An aspartate on a surface loop of the target, an L,D-transpeptidase family protein from Halocynthiibacter, sat between a lysine and an arginine of the starting nanobody and formed salt bridges with both. Every structure and every effect on binding described here came from prediction, with nothing tested at the bench.

Target sequence (possibly a single domain): MSTRDLVVTKWGARFGGRYLPCSIGRSGFTENKQEGDGATPVTPMRILSGFYRPDRISPPPLPFEMKPIGPRDIWSDDITDPLYNHLRKLPEPEYSHEKLRRSDPLYDLVLVTDYNYPNATAGAGSAIFVHIWRKRRYPTEGCIAFERQNLLWILEHWTERSRIAIRP

Starting nanobody, numbered sequentially rather than by an antibody scheme: QVQLVESGGGLVQAGGSLRLSCAASGSLSSYYLMGWYRQAPGKERELVAAINLVSGYTYYADSVKGRFTISRDNAKNTVYLQMNSLKPEDTAVYYCAARLPDSKPYYWGQGTQVTVSS

Computed backbone of the complex, before any changes:
Amino acid sequence: MSTRDLVVTKWGARFGGRYLPCSIGRSGFTENKQEGDGATPVTPMRILSGFYRPDRISPPPLPFEMKPIGPRDIWSDDITDPLYNHLRKLPEPEYSHEKLRRSDPLYDLVLVTDYNYPNATAGAGSAIFVHIWRKRRYPTEGCIAFERQNLLWILEHWTERSRIAIRP
Amino acid sequence: QVQLVESGGGLVQAGGSLRLSCAASGSLSSYYLMGWYRQAPGKERELVAAINLVSGYTYYADSVKGRFTISRDNAKNTVYLQMNSLKPEDTAVYYCAARLPDSKPYYWGQGTQVTVSS
């Protein structure tokens, strides 16, 4: 297992020789992810891109694109949406979604993994991100989350060869 | 609070038809989305069909397109899965699932067995 990889367990994560507290899905880990199950998928993942609040945070230079969050940016979680598990913009038809621009700090820095993306199988899970936690170890709906400064440190040391590894 | 009761499963010969029913507690207008999943022995649970109860949009897995139809009856608070041209590979336990508005968790029924004999 490479020190360039972010190794995630139920007890926290290891990256670059450090242990870092993290949050995972409220239902723990799963090898059979379904939309709405609240679980973090057991699969290797890459970070493909990300979004940030330019008024709140400056990401470091990265080997993938980071885009500022727009006021109408949303992410579809509706399994009947042809753009399920993709970025959309308001106004949109009557599809369920989450807003990327939030009043809380959760998506001040948010990283898009390749779990079920960009080629999405409907119902297999959506919006598996890496982002800032609500508070220390507060569970997610399947995302992996860190304290703000720890996430920035991970990104400062992230390389194009880095991967997320899930060890249940 | 949310209760989903499946019925209509059984044994059927290949090429036959079955209609599954999912009776939901309360009005269907209280739900955002309902769907059917299936799980065969030794296989992962997979989404088969879904209906968005607000928009009317539907989804079908490629393996069932043209053979299965999802529909609703608001008066009976029931969602149906009409399964035509059944194949042995459709053999599975079929589960009804539902999602409430502004909620991420799904609710699940107990399942109904469908067995397609050759």

That aspartate was the target's Asp77, and its partners were the nanobody's Arg99 and Lys104 in CDR3. The site was mostly loops, with further acidic residues such as Asp78, Glu98 and Glu141. Nearby, the target's Ile79, Thr80 and Ala122 offered a less polar patch, covered by CDR2 together with Leu33 of CDR1 and Leu47 of the framework. Each candidate carried one mutation and was compared with the current lead, initially the starting nanobody.

Y59D, in CDR2, was computed to be strongly unfavorable. The nanobody's Tyr59 had rested against the target's Thr80 and Ala122, but with aspartate no reliable complex was predicted. A short, charged side chain probably covered this patch poorly, and it brought negative charge toward an already acidic site.

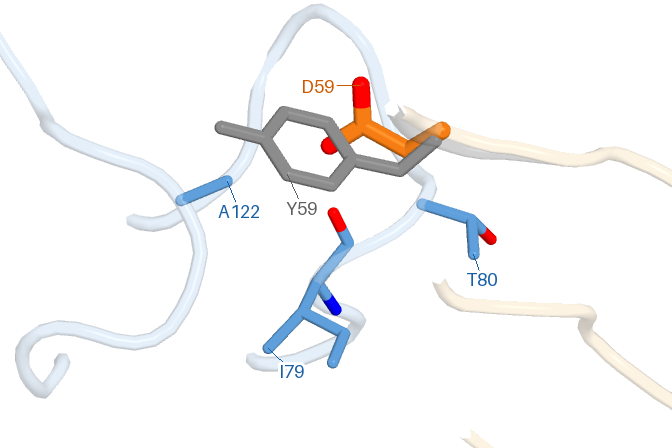
Y59D overlaid on the earlier pose near the target's Ile79, Thr80 and Ala122, with the old side chain gray, the new one orange and target residues blue. The close-ups each come from a single predicted structure, whose polar contacts are dashed; a bond that most other predictions lack is treated as absent in the text.

The CDR3 mutation K104N was also computed to be very unfavorable. Lys104 had formed salt bridges with the target's Asp77 and Glu98 and lain against Glu141. Asparagine is shorter and neutral, so it could not supply that charge pairing, which may be why the model found no convincing placement for the candidate.

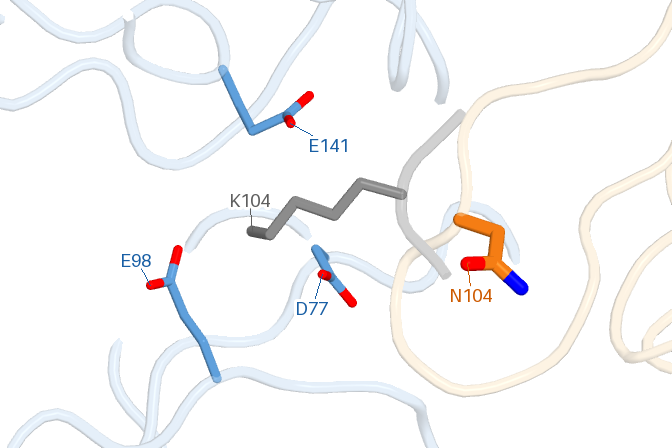
K104N overlaid on the earlier pose, with the target's Asp77, Glu98 and Glu141.

In CDR1, Y32L was computed to be favorable and became the current lead. Tyr32 had hydrogen-bonded to the target's Asp78 and to the backbone of Glu94 and Ser96, whereas leucine kept only the packing against Ser96. The contacts did not explain the gain, though they suggested that those hydrogen bonds were dispensable.

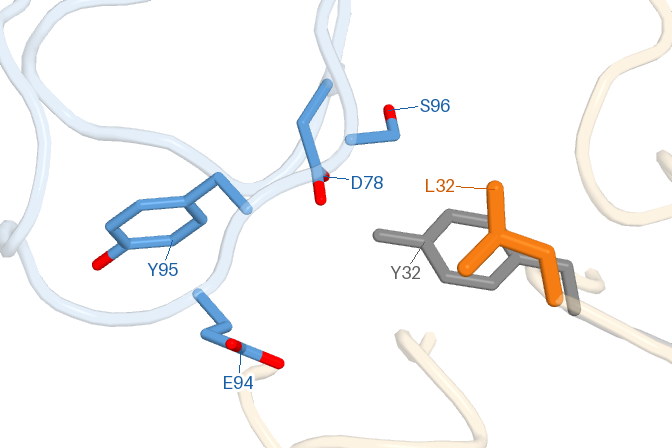
Y32L beside the target's Asp78, Glu94, Tyr95 and Ser96.

I51S, in CDR2, was computed to be about neutral and was not kept. Isoleucine and serine alike only grazed the target's Thr80, so the position seemed to contribute little directly. Elsewhere, the nanobody's Tyr106 gained contact with the target's Ile79, without evident benefit.

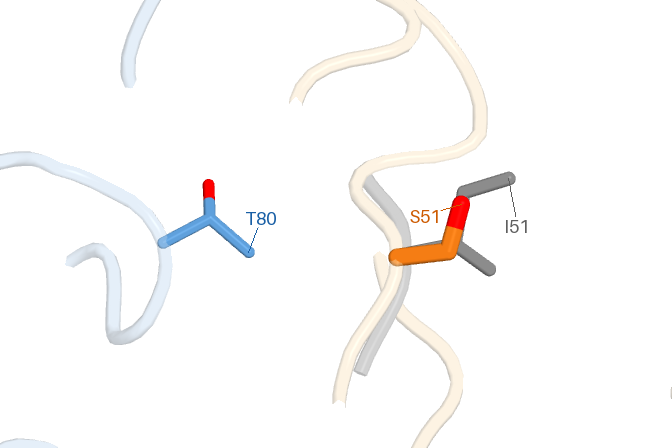
I51S near the target's Thr80.

For K104T, the computed effect was strongly unfavorable. The CDR3 lysine's salt bridges to the target's Asp77 and Glu98 gave way to a prediction with no dependable binding arrangement. Threonine, like asparagine, lacks both the reach and the charge that this acidic cluster appeared to need.

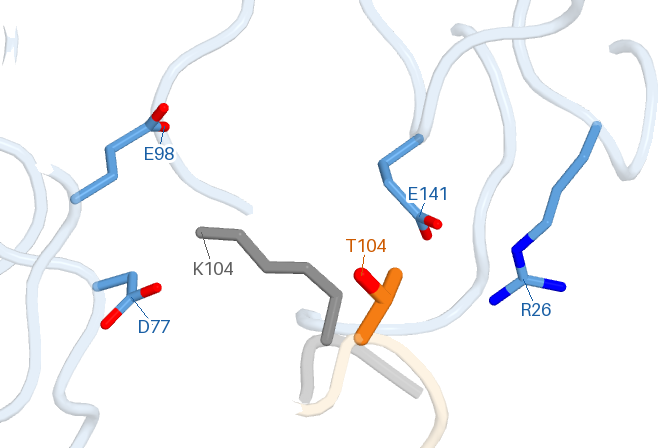
K104T overlaid on the earlier pose, with the target's Arg26, Asp77, Glu98 and Glu141.

R99Y, also in CDR3, was computed to be highly unfavorable. Arg99 had paired with the target's Asp77 and hydrogen-bonded to Ser96, and the tyrosine candidate could not be placed with confidence. Tyrosine can donate a hydrogen bond but carries no positive charge, so losing the salt bridge was a likely cause.

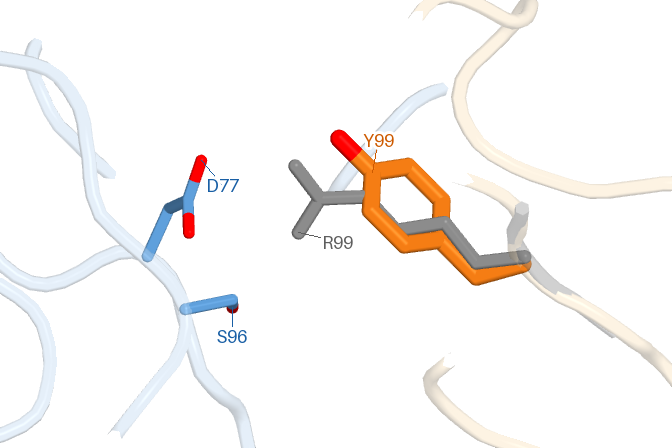
R99Y overlaid on the earlier pose, with the target's Asp77 and Ser96.

Further along CDR3, Y106H was computed to be markedly unfavorable. The tyrosine had lain across the target's Glu35 and Gly36, while histidine left the complex poorly defined. Glycine exposes backbone on which a broad ring can rest, and the smaller, more polar histidine may have covered too little of it.

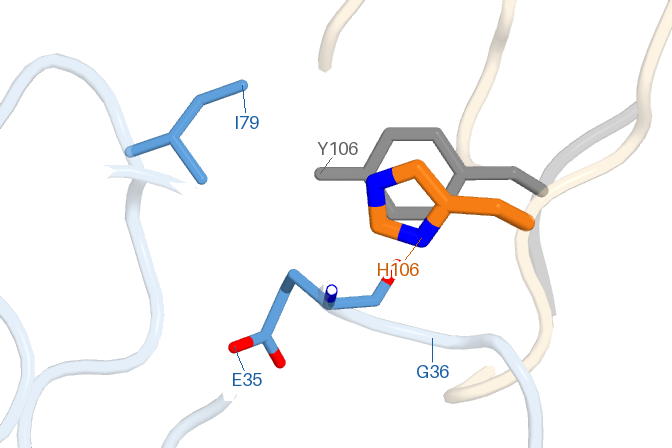
Y106H with the target's Glu35, Gly36 and Ile79.

The CDR1 mutation L33N was computed to be unfavorable. In the current lead, Leu33 only brushed the target's Asp78, Thr80 and Ser96. Asparagine made a hydrogen bond to Asp78, and the nanobody's Tyr106 gained contact with the target's Ile79. The new bond may not have repaid the cost of removing water from a polar side chain.

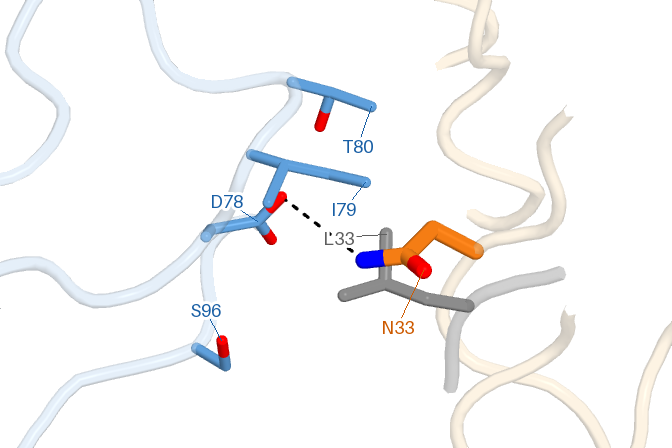
L33N among the target's Asp78, Ile79, Thr80 and Ser96.

K104R was computed to be unfavorable, though less so than the neutral replacements before it. Arginine preserved the salt bridges to the target's Asp77 and Glu98 and the contact with Glu141, and added a hydrogen bond to the backbone of Ser126. The nanobody's Arg99 also gained contact with the target's Glu35. These additions did not account for the decline, but the bulkier charged group may have fitted the cluster less well than lysine's compact amine.

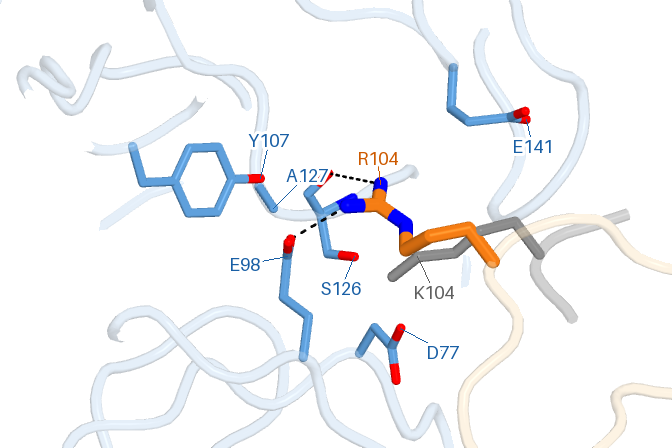
K104R with the target's Asp77, Glu98, Ser126 and Glu141.

With Y59H, the computed outcome was essentially unchanged, and the current lead stayed. Histidine lay against the target's Thr80 and Ala122 just as tyrosine had. Together with the aspartate result, this suggested that a flat ring suited this CDR2 position and that the tyrosine hydroxyl mattered little.

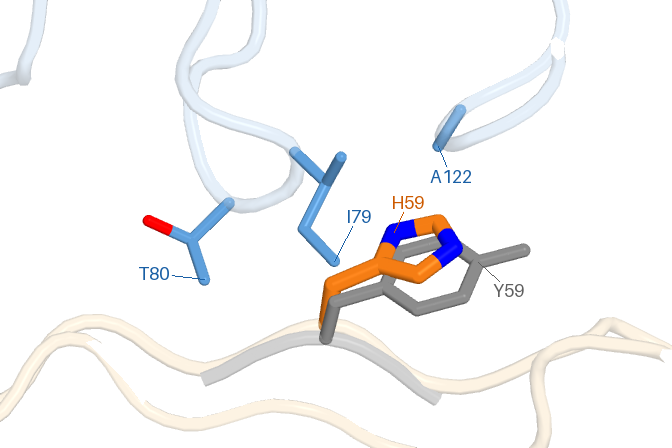
Y59H beside the target's Ile79, Thr80 and Ala122.

Y57K, in CDR2, was computed to be favorable and joined Y32L in the current lead. Lysine lay against the target's Tyr95, as the tyrosine had. The nanobody's Tyr106 gained contact with the target's Ile79, while Leu32 lost its contact with Ser96. Lysine's hydrocarbon stem can rest on an aromatic ring, and its charge may have complemented the acidic surroundings, although no new salt bridge appeared.

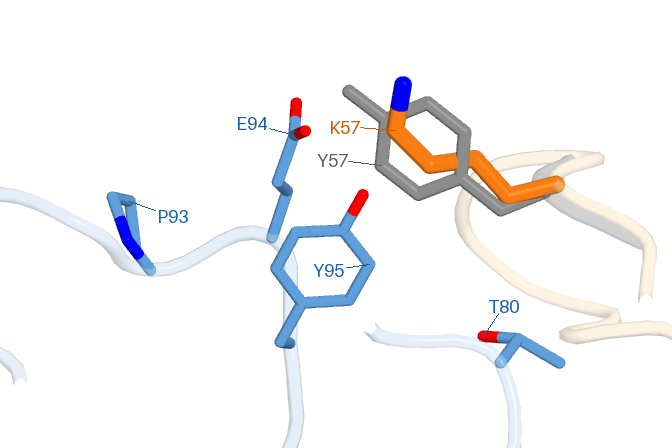
Y57K with the target's Thr80, Pro93, Glu94 and Tyr95.

At another CDR2 position, N52H was computed to be strongly unfavorable. Asn52 had hydrogen-bonded to the target's Asp78, and no trustworthy complex emerged with histidine. The ring was possibly too bulky, or presented its donor at an unsuitable angle, to replace the small amide.

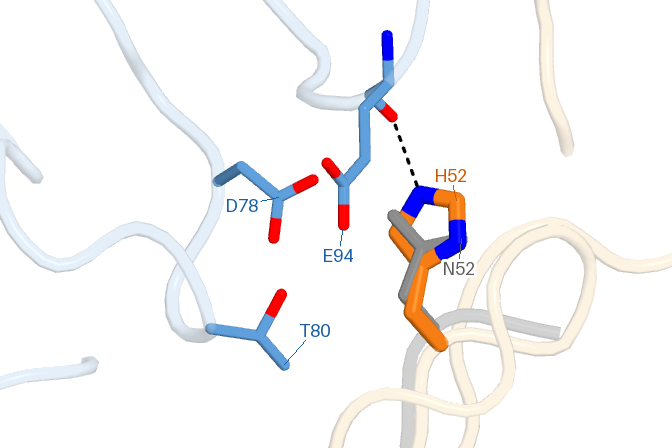
N52H near the target's Asp78, Thr80 and Glu94.

I51K made no appreciable computed difference and was set aside. Lysine, like isoleucine, only skimmed the target's Thr80, and the nanobody's Leu33 lost a contact with the target's Asp78. Extra positive charge apparently offered nothing at a position so peripheral to the interface.

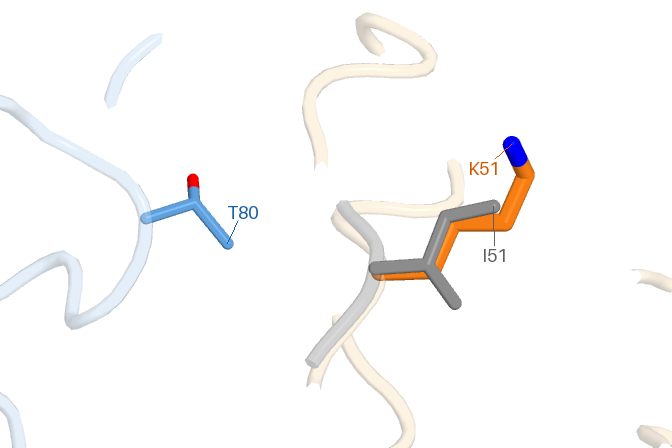
I51K near the target's Thr80.

The computed effect of P105Y, in CDR3, was favorable, and the mutation was added to the current lead. Proline and tyrosine both made only glancing contact with the target's Arg26 and Gly36, so direct contacts left the gain unexplained. Removing proline's backbone constraint may have helped the nanobody's neighboring Lys104 and Tyr106 to settle.

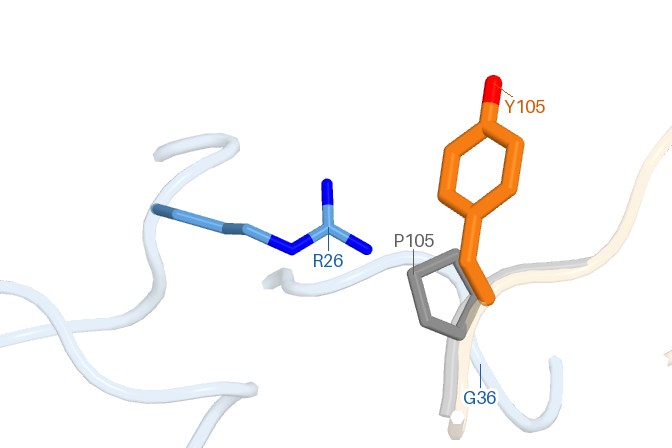
P105Y near the target's Arg26 and Gly36.

S55M, in CDR2, was computed to be very unfavorable. Serine had rested against the target's Glu94, and methionine extended the contact to Pro93 and Tyr95. Meanwhile, the nanobody's Tyr106 lost its contact with the target's Ile79. The larger side chain may have shifted the nanobody, gaining local contact at the expense of the overall fit.

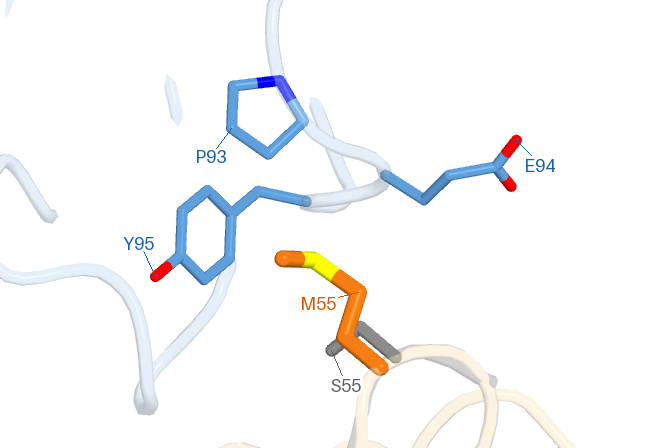
S55M against the target's Pro93, Glu94 and Tyr95.

K104N, now made on a lead carrying Y32L, Y57K and P105Y, was computed to be unfavorable, although less severely than on the starting nanobody. This time the complex could be modelled, with asparagine touching the target's Glu141 and the salt bridges to Asp77 and Glu98 gone. The accumulated mutations may together have steadied the interface, but lysine was still preferred.

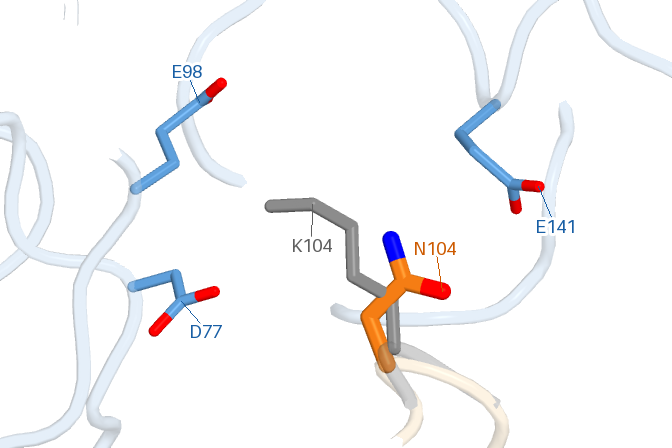
K104N with the target's Asp77, Glu98 and Glu141.

The best design combined Y32L, Y57K and P105Y. Its predicted binding was far more favorable than that of the starting nanobody, and its interface was modelled with confidence.

Final nanobody: QVQLVESGGGLVQAGGSLRLSCAASGSLSSYLLMGWYRQAPGKERELVAAINLVSGKTYYADSVKGRFTISRDNAKNTVYLQMNSLKPEDTAVYYCAARLPDSKYYYWGQGTQVTVSS

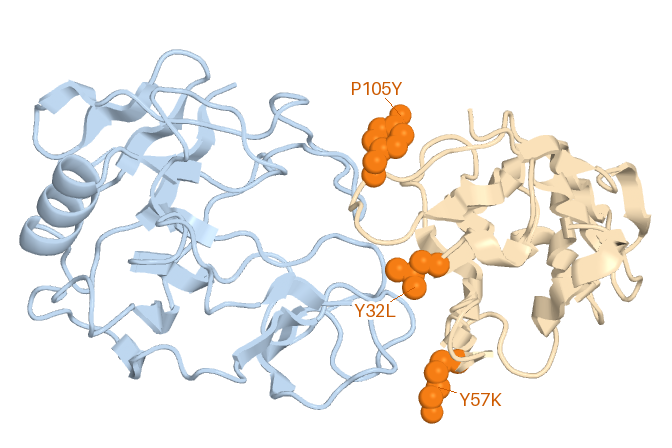
The whole final complex, with the target pale blue, the nanobody pale orange and the side chains that differ from the start as orange spheres.

Against this target, the predictions favored positive charge placed directly at the acidic cluster: the nanobody's Arg99 against the target's Asp77, and Lys104 against Asp77 and Glu98, with lysine preferred there even to arginine. They also favored the small amide of Asn52 for hydrogen bonding to the target's Asp78, the broad ring of Tyr106 over Glu35, Gly36 and Ile79, and either tyrosine or histidine at nanobody position 59 over Thr80 and Ala122. The nanobody's Leu47 and Ala50 against the target's Ile79, and its Arg45 backbone bond to Gln34, persisted but were never varied.

Around that core, the predictions preferred leucine at nanobody positions 32 and 33, lysine at 57 and tyrosine at 105, while position 51 tolerated both replacements tried. They argued against neutral residues at 99 or 104, an acid at 59, histidine at 52 or 106, and methionine in place of the small serine at 55. Added contacts alone were a poor guide, since several candidates that gained them were computed to be unfavorable.